# Shaping a minibinder against a HEPN domain-containing protein

The target is a HEPN domain-containing protein from the bacterial family Comamonadaceae. The sequence used here may represent a single domain of it.

Target sequence: MDDFRDAAKRHLDDAQLLFTHTPQRLANASHLFGLSAECSLKAIAKYLTHTAHFGGRNGHIPGLFSELKNVSPAMAGNAALAEKIVALEPQFAHWNVNQRYTPQDRFTTAKTTQECTGAHDAYRLMTNCLGGLA

The binder is a helical miniprotein of 70 residues.

Starting design: SDILARFSKLSAKLVEAEENGGAGAEEIARELDALEAEVERSPEDREELRRVGLSPRDLVEELAELRASQ

The two are predicted to dock like this:
Amino acid sequence: MDDFRDAAKRHLDDAQLLFTHTPQRLANASHLFGLSAECSLKAIAKYLTHTAHFGGRNGHIPGLFSELKNVSPAMAGNAALAEKIVALEPQFAHWNVNQRYTPQDRFTTAKTTQECTGAHDAYRLMTNCLGGLA
Amino acid sequence: SDILARFSKLSAKLVEAEENGGAGAEEIARELDALEAEVERSPEDREELRRVGLSPRDLVEELAELRASQ
């Protein structure tokens, strides 16, 4: 059984470790920051729609953002949540799952910084959303 | 936080400069210097950046490399 909350935390922590390493391990940090954000978004979507099916290209950023736009967060009565999800998309504008094959010298601190802040924002948004179940 | 959002905005500007041959690099340098000075004056901002592994110096060094490649 998939546990998107657990996976989001694990990928975030591992990405953080790689990002703060000296020298920085930017390629895999970037990869895991994006995967962490995907897991956070999937956890939110599962909460909102009670479905966990995210197959094909819509299971990864950038297509995942298009899929989330089809789910109406306003149907859950939370326009603020919808606004925060939309705000995440630019932080991953340069992220694609296929970058896991991209040469290491194509990754920069600036790109990975956007993804780092985006992944932390997504995780915080997810924990706030799901924490309200308690 | 406000400091994380400002740092993220600066990193986005640096990504754009890297794609556009260094356009705007001097303005980014001035903004990074100002951010670094603000962080130096605020233990709270320093800790918040440290907690997520962000360092103004890392962007300063990357910007210096971009400018040197011009």

The site is mostly helical. It follows the target from the loop residue Thr108 into a helix bearing Thr109, Ala110, Thr113, Thr117 and His120, and it also takes in His94, Gln16 and Phe19. The binder meets this surface with helix 1, helix 4, the end of helix 3 and the loop that follows it.

All structures and binding outcomes described here are computed predictions, not measurements. Each design is made from the working design, meaning the best one so far, and is compared with it.

## Where helices 1 and 4 meet the target

The first substitution is Glu62→Asp. In binder helix 4, Glu62 lies against target Thr108 and Thr109 and hydrogen bonds to the backbone of Thr109 and Ala110. The design ranks worse and is set aside. It cannot be placed reliably on the target, so its contacts are unknown. A carboxylate suits the exposed backbone NH groups at the start of a helix, and aspartate, one methylene shorter, may not reach them.

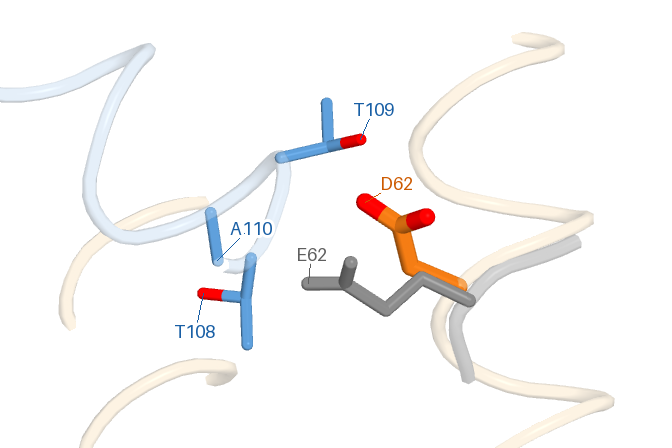
Glu62→Asp, overlaid on the earlier design's pose, with the old side chain in gray, the new one in orange and target Thr108, Thr109 and Ala110 in blue. Dashes in these pictures mark polar contacts in a single prediction; the text follows the consensus of the predictions, so the two can differ.

In helix 1, Val15→His replaces a side chain nestled among target His94, Ala110 and Lys111. Predicted binding is greatly reduced, and valine stays. No dependable binding arrangement emerges. The larger, more polar imidazole ring probably fits poorly in a space that accommodates a compact hydrocarbon.

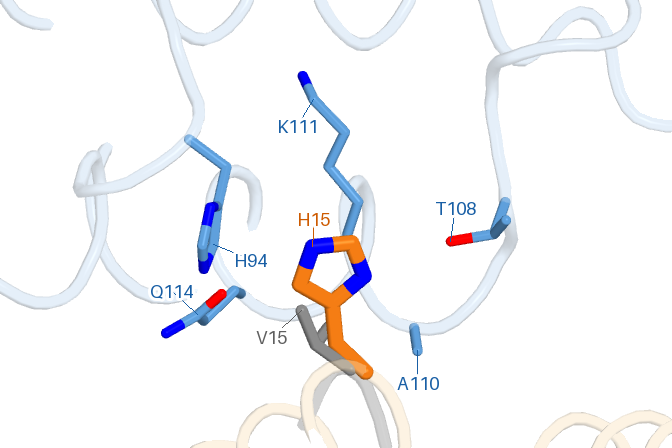
Val15→His among target His94, Thr108, Ala110, Lys111 and Gln114.

One helical turn along, Glu19→Asn changes a residue that hydrogen bonds to target His94. The substitution is expected to hurt and is not kept. The binder's position becomes uncertain, but a reasonable inference is that the shorter, neutral amide is a poorer partner for the histidine than a long side chain ending in a carboxylate.

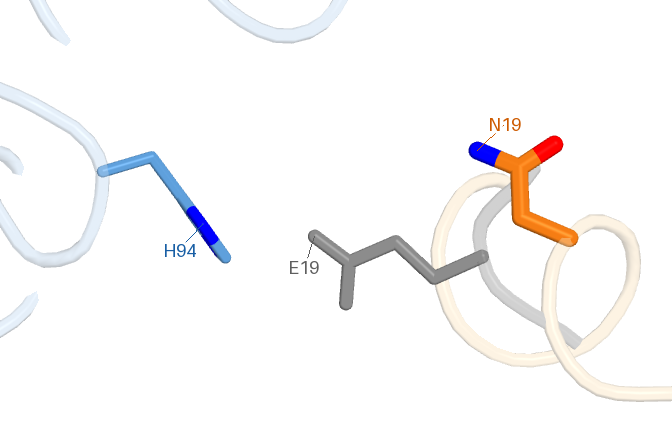
Glu19→Asn beside target His94, with the variant overlaid on the earlier design's pose.

Asp58→Leu alters a helix 4 residue that only grazes target Gln24 and Thr109. Predicted binding is essentially unchanged, so the starting sequence remains the working design. Leu58 rests against Thr109 and binder Glu62 gains contact with target Ala110, while binder Leu59 loses its contact with Thr109. Packing appears to be redistributed with little net benefit.

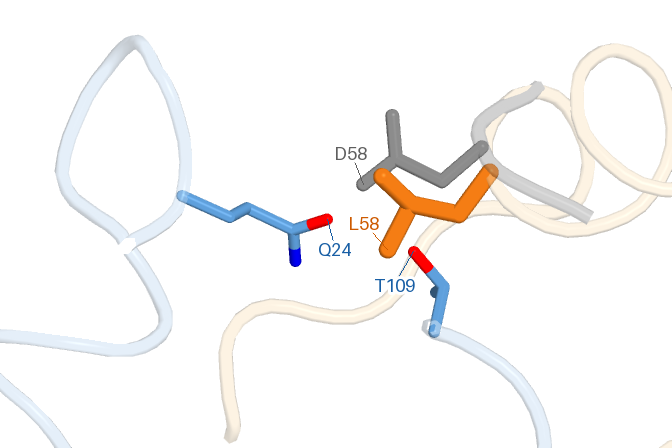
Asp58→Leu near target Gln24 and Thr109.

The next design combines Glu18→Tyr + Glu62→Tyr. Binder Glu18 touches and hydrogen bonds to target Thr108, while Glu62 engages the target backbone just beyond it. The pair ranks far lower and is discarded, with no trustworthy model of the complex to inspect. Bulky neutral rings may be unable to replace the carboxylates here, although the effects of the two substitutions cannot be separated.

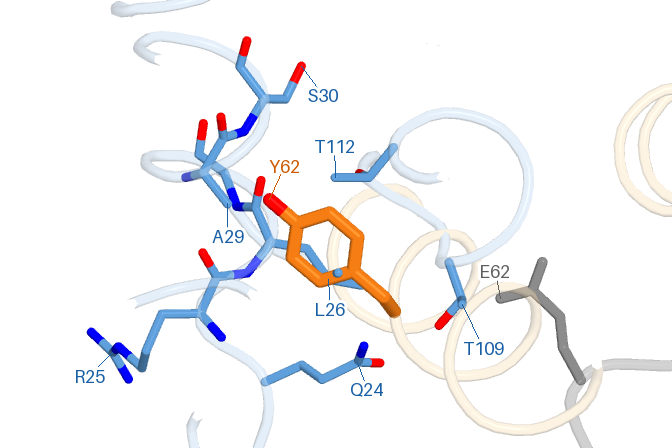
Glu62→Tyr, overlaid on the earlier design's pose, with target residues including Gln24, Arg25, Leu26, Thr109 and Thr112.

## Position 11 and the periphery of the interface

Ser11→Ala removes a hydroxyl from helix 1 where it presses against target Ala110 and Thr113. Predicted binding is improved, and this becomes the working design. Alanine touches the same target residues, so the gain probably comes from the character of the side chain. It favors a helical backbone more than serine does, and it has no polar group that must shed water on entering the interface.

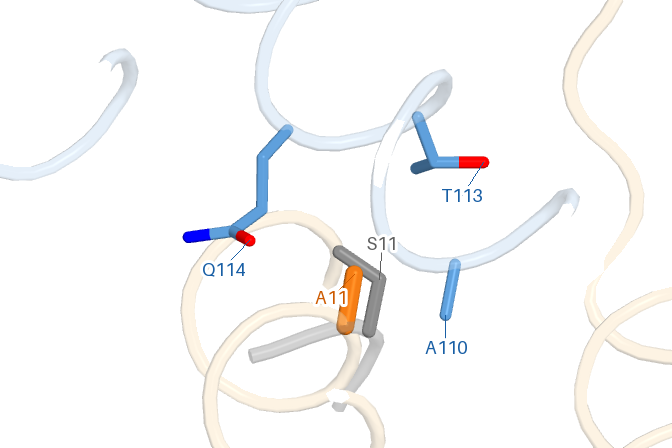
Ser11→Ala with target Ala110, Thr113 and Gln114.

Leu35→Phe + Asp58→Ala pairs a helix 2 position that has no persistent target contact with the helix 4 position that brushes target Thr109. This design ranks far better, and both substitutions are carried forward. The contacts do not explain why: Phe35 still makes no lasting contact, and Ala58 only skims Thr109. Phenylalanine might fill out the binder's interior, and alanine might stabilize helix 4, but neither can be credited alone. Since leucine at position 58 makes little difference, simply removing the charge seems an incomplete explanation.

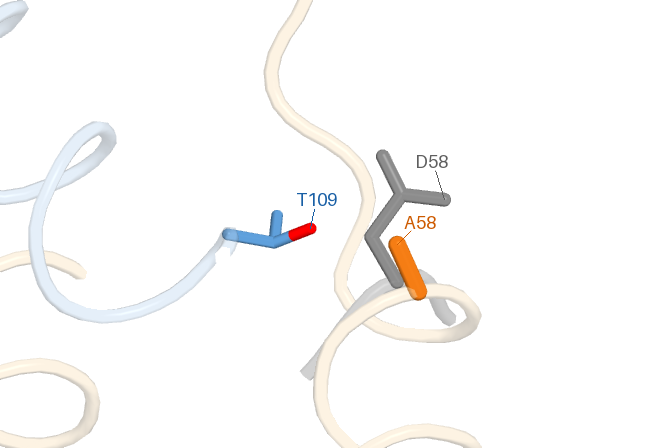
Asp58→Ala beside target Thr109.

Near the binder's N terminus, Asp2→Glu lengthens a residue with no regular partner on the target. The ranking is about the same, and Asp2 is retained. Glutamate also stays out of the interface, which is consistent with the lack of effect from such a conservative exchange.

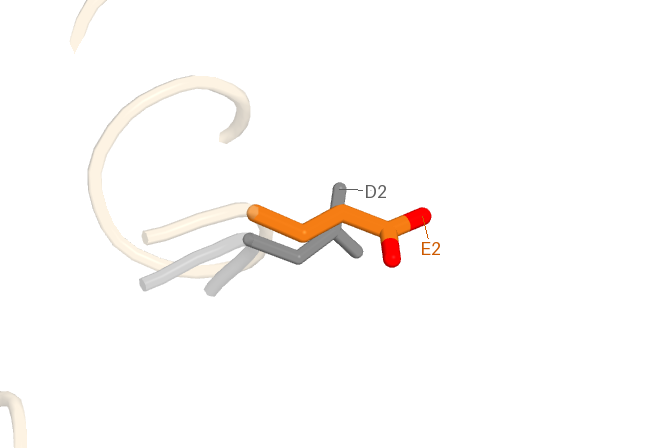
Asp2→Glu, with no target residue close enough to be drawn.

Val52→Gln lies at the end of helix 3, where the valine side chain meets target His120 and its backbone hydrogen bonds to target Gln16. The change is predicted to weaken binding and is dropped. Glutamine preserves both interactions, so the contacts offer no direct explanation. A flexible polar side chain may cover the histidine less effectively than a compact hydrophobic one.

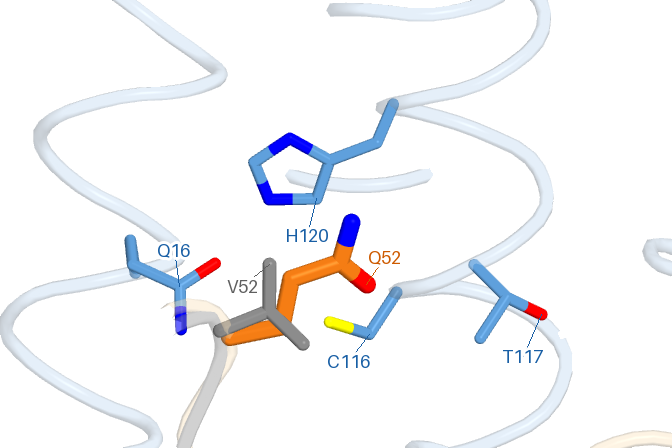
Val52→Gln with target Gln16, Cys116, Thr117 and His120.

Leu66→Phe enlarges a helix 4 residue that has no sustained contact with the target. The design ranks higher and becomes the working design. Phe66 does not engage the target either, so any benefit is presumably indirect, perhaps through packing within the binder. Meanwhile, binder Glu18 loses its hydrogen bond and packing with target Thr108, which suggests that these interactions are dispensable in this background.

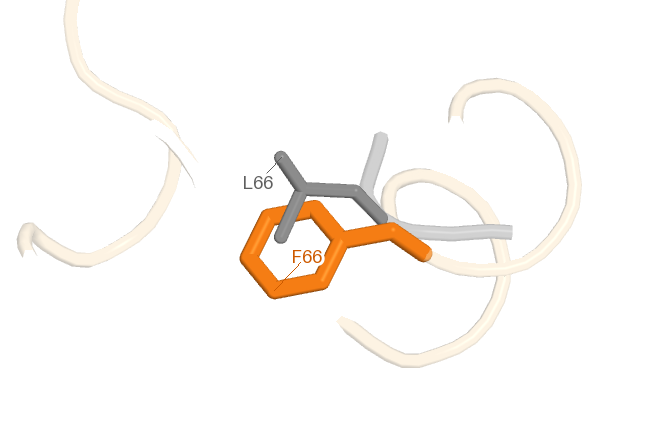
Leu66→Phe, with no target residue near enough to appear.

## The contact face from target His94 to His120

Val15→Leu + Val52→Thr changes both the valine among target His94, Ala110 and Lys111 and the valine beside target Gln16 and His120. Predicted binding is sharply reduced, and both valines stay. Leu15 keeps His94 and Lys111 but loses Ala110, while Thr52 keeps the backbone bond to Gln16 but loses His120. Elsewhere, binder Leu54 reaches target Thr117 and Glu62 adds a hydrogen bond to Thr109, without making up the difference. Altered shape at position 15, added polarity at position 52, or both could be responsible.

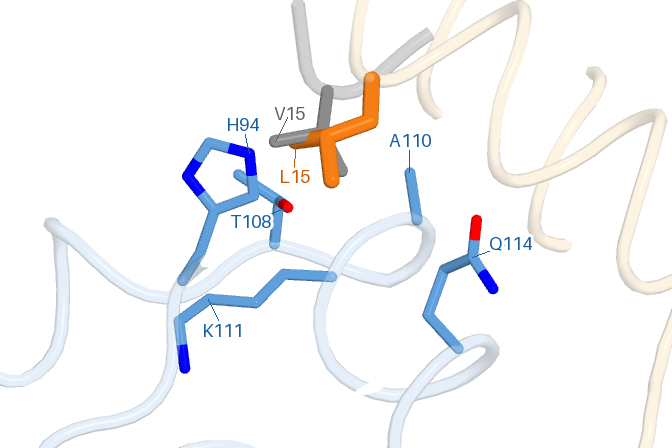
Val15→Leu among target His94, Thr108, Ala110, Lys111 and Gln114.

Glu62→Leu puts a hydrocarbon in place of the glutamate that lies along target Thr108 and Thr109 and bonds to the backbone of Thr109 and Ala110. The design ranks far worse and is not adopted. Its placement on the target is unresolved, but a leucine side chain cannot accept hydrogen bonds. Together with the aspartate result, this suggests that the position depends on both reach and hydrogen bonding.

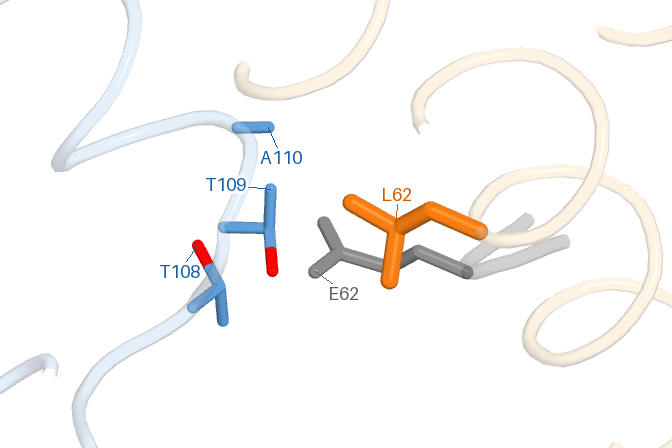
Glu62→Leu with target Thr108, Thr109 and Ala110.

In Leu54→Ala + Leu59→Ala, two side chains are shortened. Binder Leu54 extends from the loop to target Phe19, Thr113 and Cys116, and Leu59 in helix 4 covers target Thr109 and Ala110. The combination is expected to hurt considerably, so the working design stands. Ala54 makes only glancing contact with Phe19, as Ala59 does with Thr109.

Other contacts shift as well. Binder Glu16 takes over the hydrogen bond to target His94 from Glu19, which now just rests against it. The backbone of binder Gly53 bonds to target Gln24, and Val52 leaves His120. Lost packing is the likely cause of the decline, though each leucine's share is unknown.

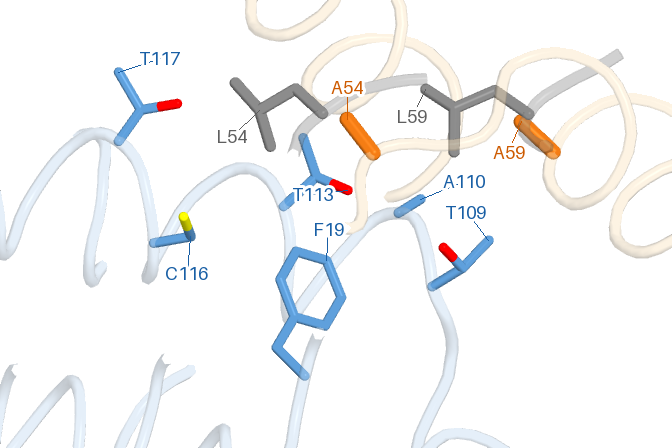
Leu54→Ala + Leu59→Ala with target Phe19, Thr109, Ala110, Thr113, Cys116 and Thr117.

Ala11→Ser returns the hydroxyl to the position facing target Ala110 and Thr113. This is predicted to weaken binding greatly, and alanine is kept. Serine still touches Thr113, but it now hydrogen bonds to the backbone of Ala110 in place of packing against that residue. The bond apparently does not repay the cost of burying a hydroxyl and losing helical preference. Alanine is thus favored over serine in two different backgrounds.

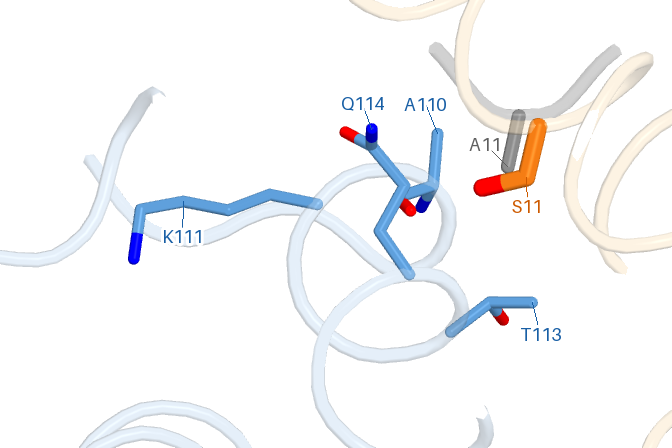
Ala11→Ser with target Ala110, Lys111, Thr113 and Gln114.

## The loop between helices 3 and 4

Gly53→Tyr adds an aromatic side chain where the binder makes only faint contact with target Gln16, Phe19 and Thr20. The design ranks much lower, and glycine remains. Tyrosine does settle against Gln16 and Thr20, so the new contacts do not account for the loss. Glycine just after a helix often adopts backbone angles that are unfavorable for other residues, and replacing it may strain this turn.

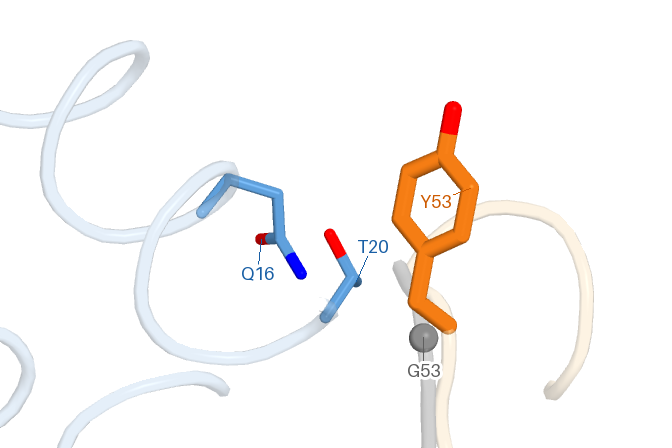
Gly53→Tyr beside target Gln16 and Thr20.

At the neighboring position, Leu54→Gln introduces an amide where leucine lies against target Phe19, Thr113 and Cys116. The substitution is expected to help and enters the working design. Gln54 gives up Phe19, keeps Thr113 and Cys116, and hydrogen bonds to target Thr117. Binder Ser8 loses its own bond to Thr117, while binder Glu16 gains one to target His94. Glutamine plausibly suits this mixed surface because its methylenes preserve some packing while its amide pairs with the threonine.

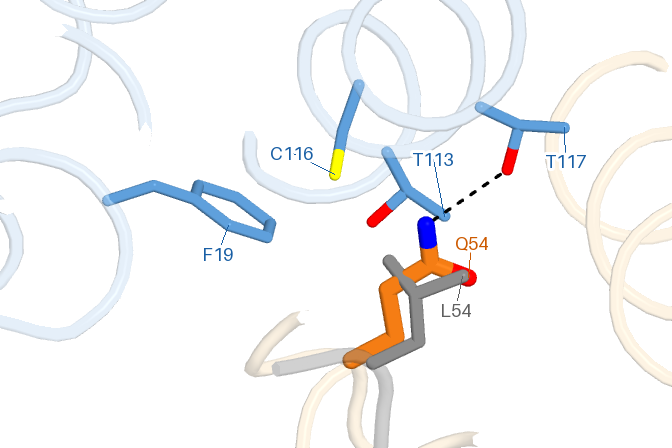
Leu54→Gln with target Phe19, Thr113, Cys116 and Thr117.

## The assembled interface

The best design overall carries Ser11→Ala + Leu35→Phe + Leu54→Gln + Asp58→Ala + Leu66→Phe. It ranks far better than the starting design, and its interface is predicted with confidence.

Final design: SDILARFSKLAAKLVEAEENGGAGAEEIARELDAFEAEVERSPEDREELRRVGQSPRALVEELAEFRASQ

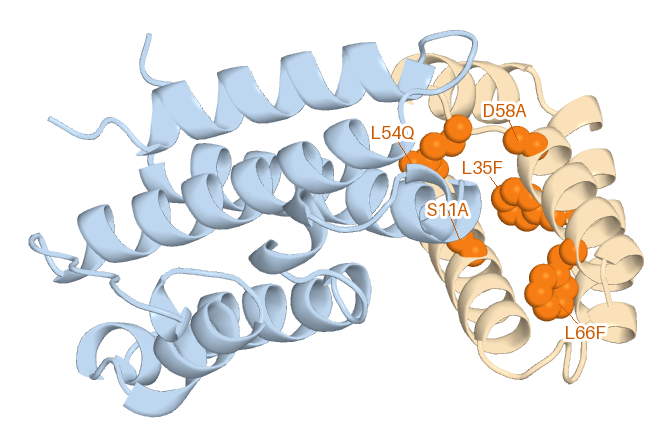
The whole final complex, with the target in pale blue, the binder in pale orange and the side chains that differ from the start as orange spheres.

The predictions favor a binder that covers target Ala110 and Thr113 with closely fitting nonpolar side chains. Alanine at binder position 11 and valine at 15 are the preferred residues among those tried. Phe7, Leu14 and Leu59 extend this patch, though none is tested alone. Around it, glutamate is favored at position 62 to meet the backbone of target Thr109 and Ala110, and at 19 to reach target His94.

At the end of helix 3 and in the loop, the predictions favor valine at 52 against target His120, glycine at 53, and a side chain at 54 that can both pack and hydrogen bond to target Thr117, as glutamine does. Outside the main contacts, they favor Phe66 and the pairing of Phe35 with Ala58, possibly through effects on the binder's fold.

The changes to avoid, according to these predictions, are shortening the glutamates at 19 and 62, making 62 hydrophobic, putting polar side chains at 11, 15 or 52, adding bulk at 53, and trimming 54 and 59 together.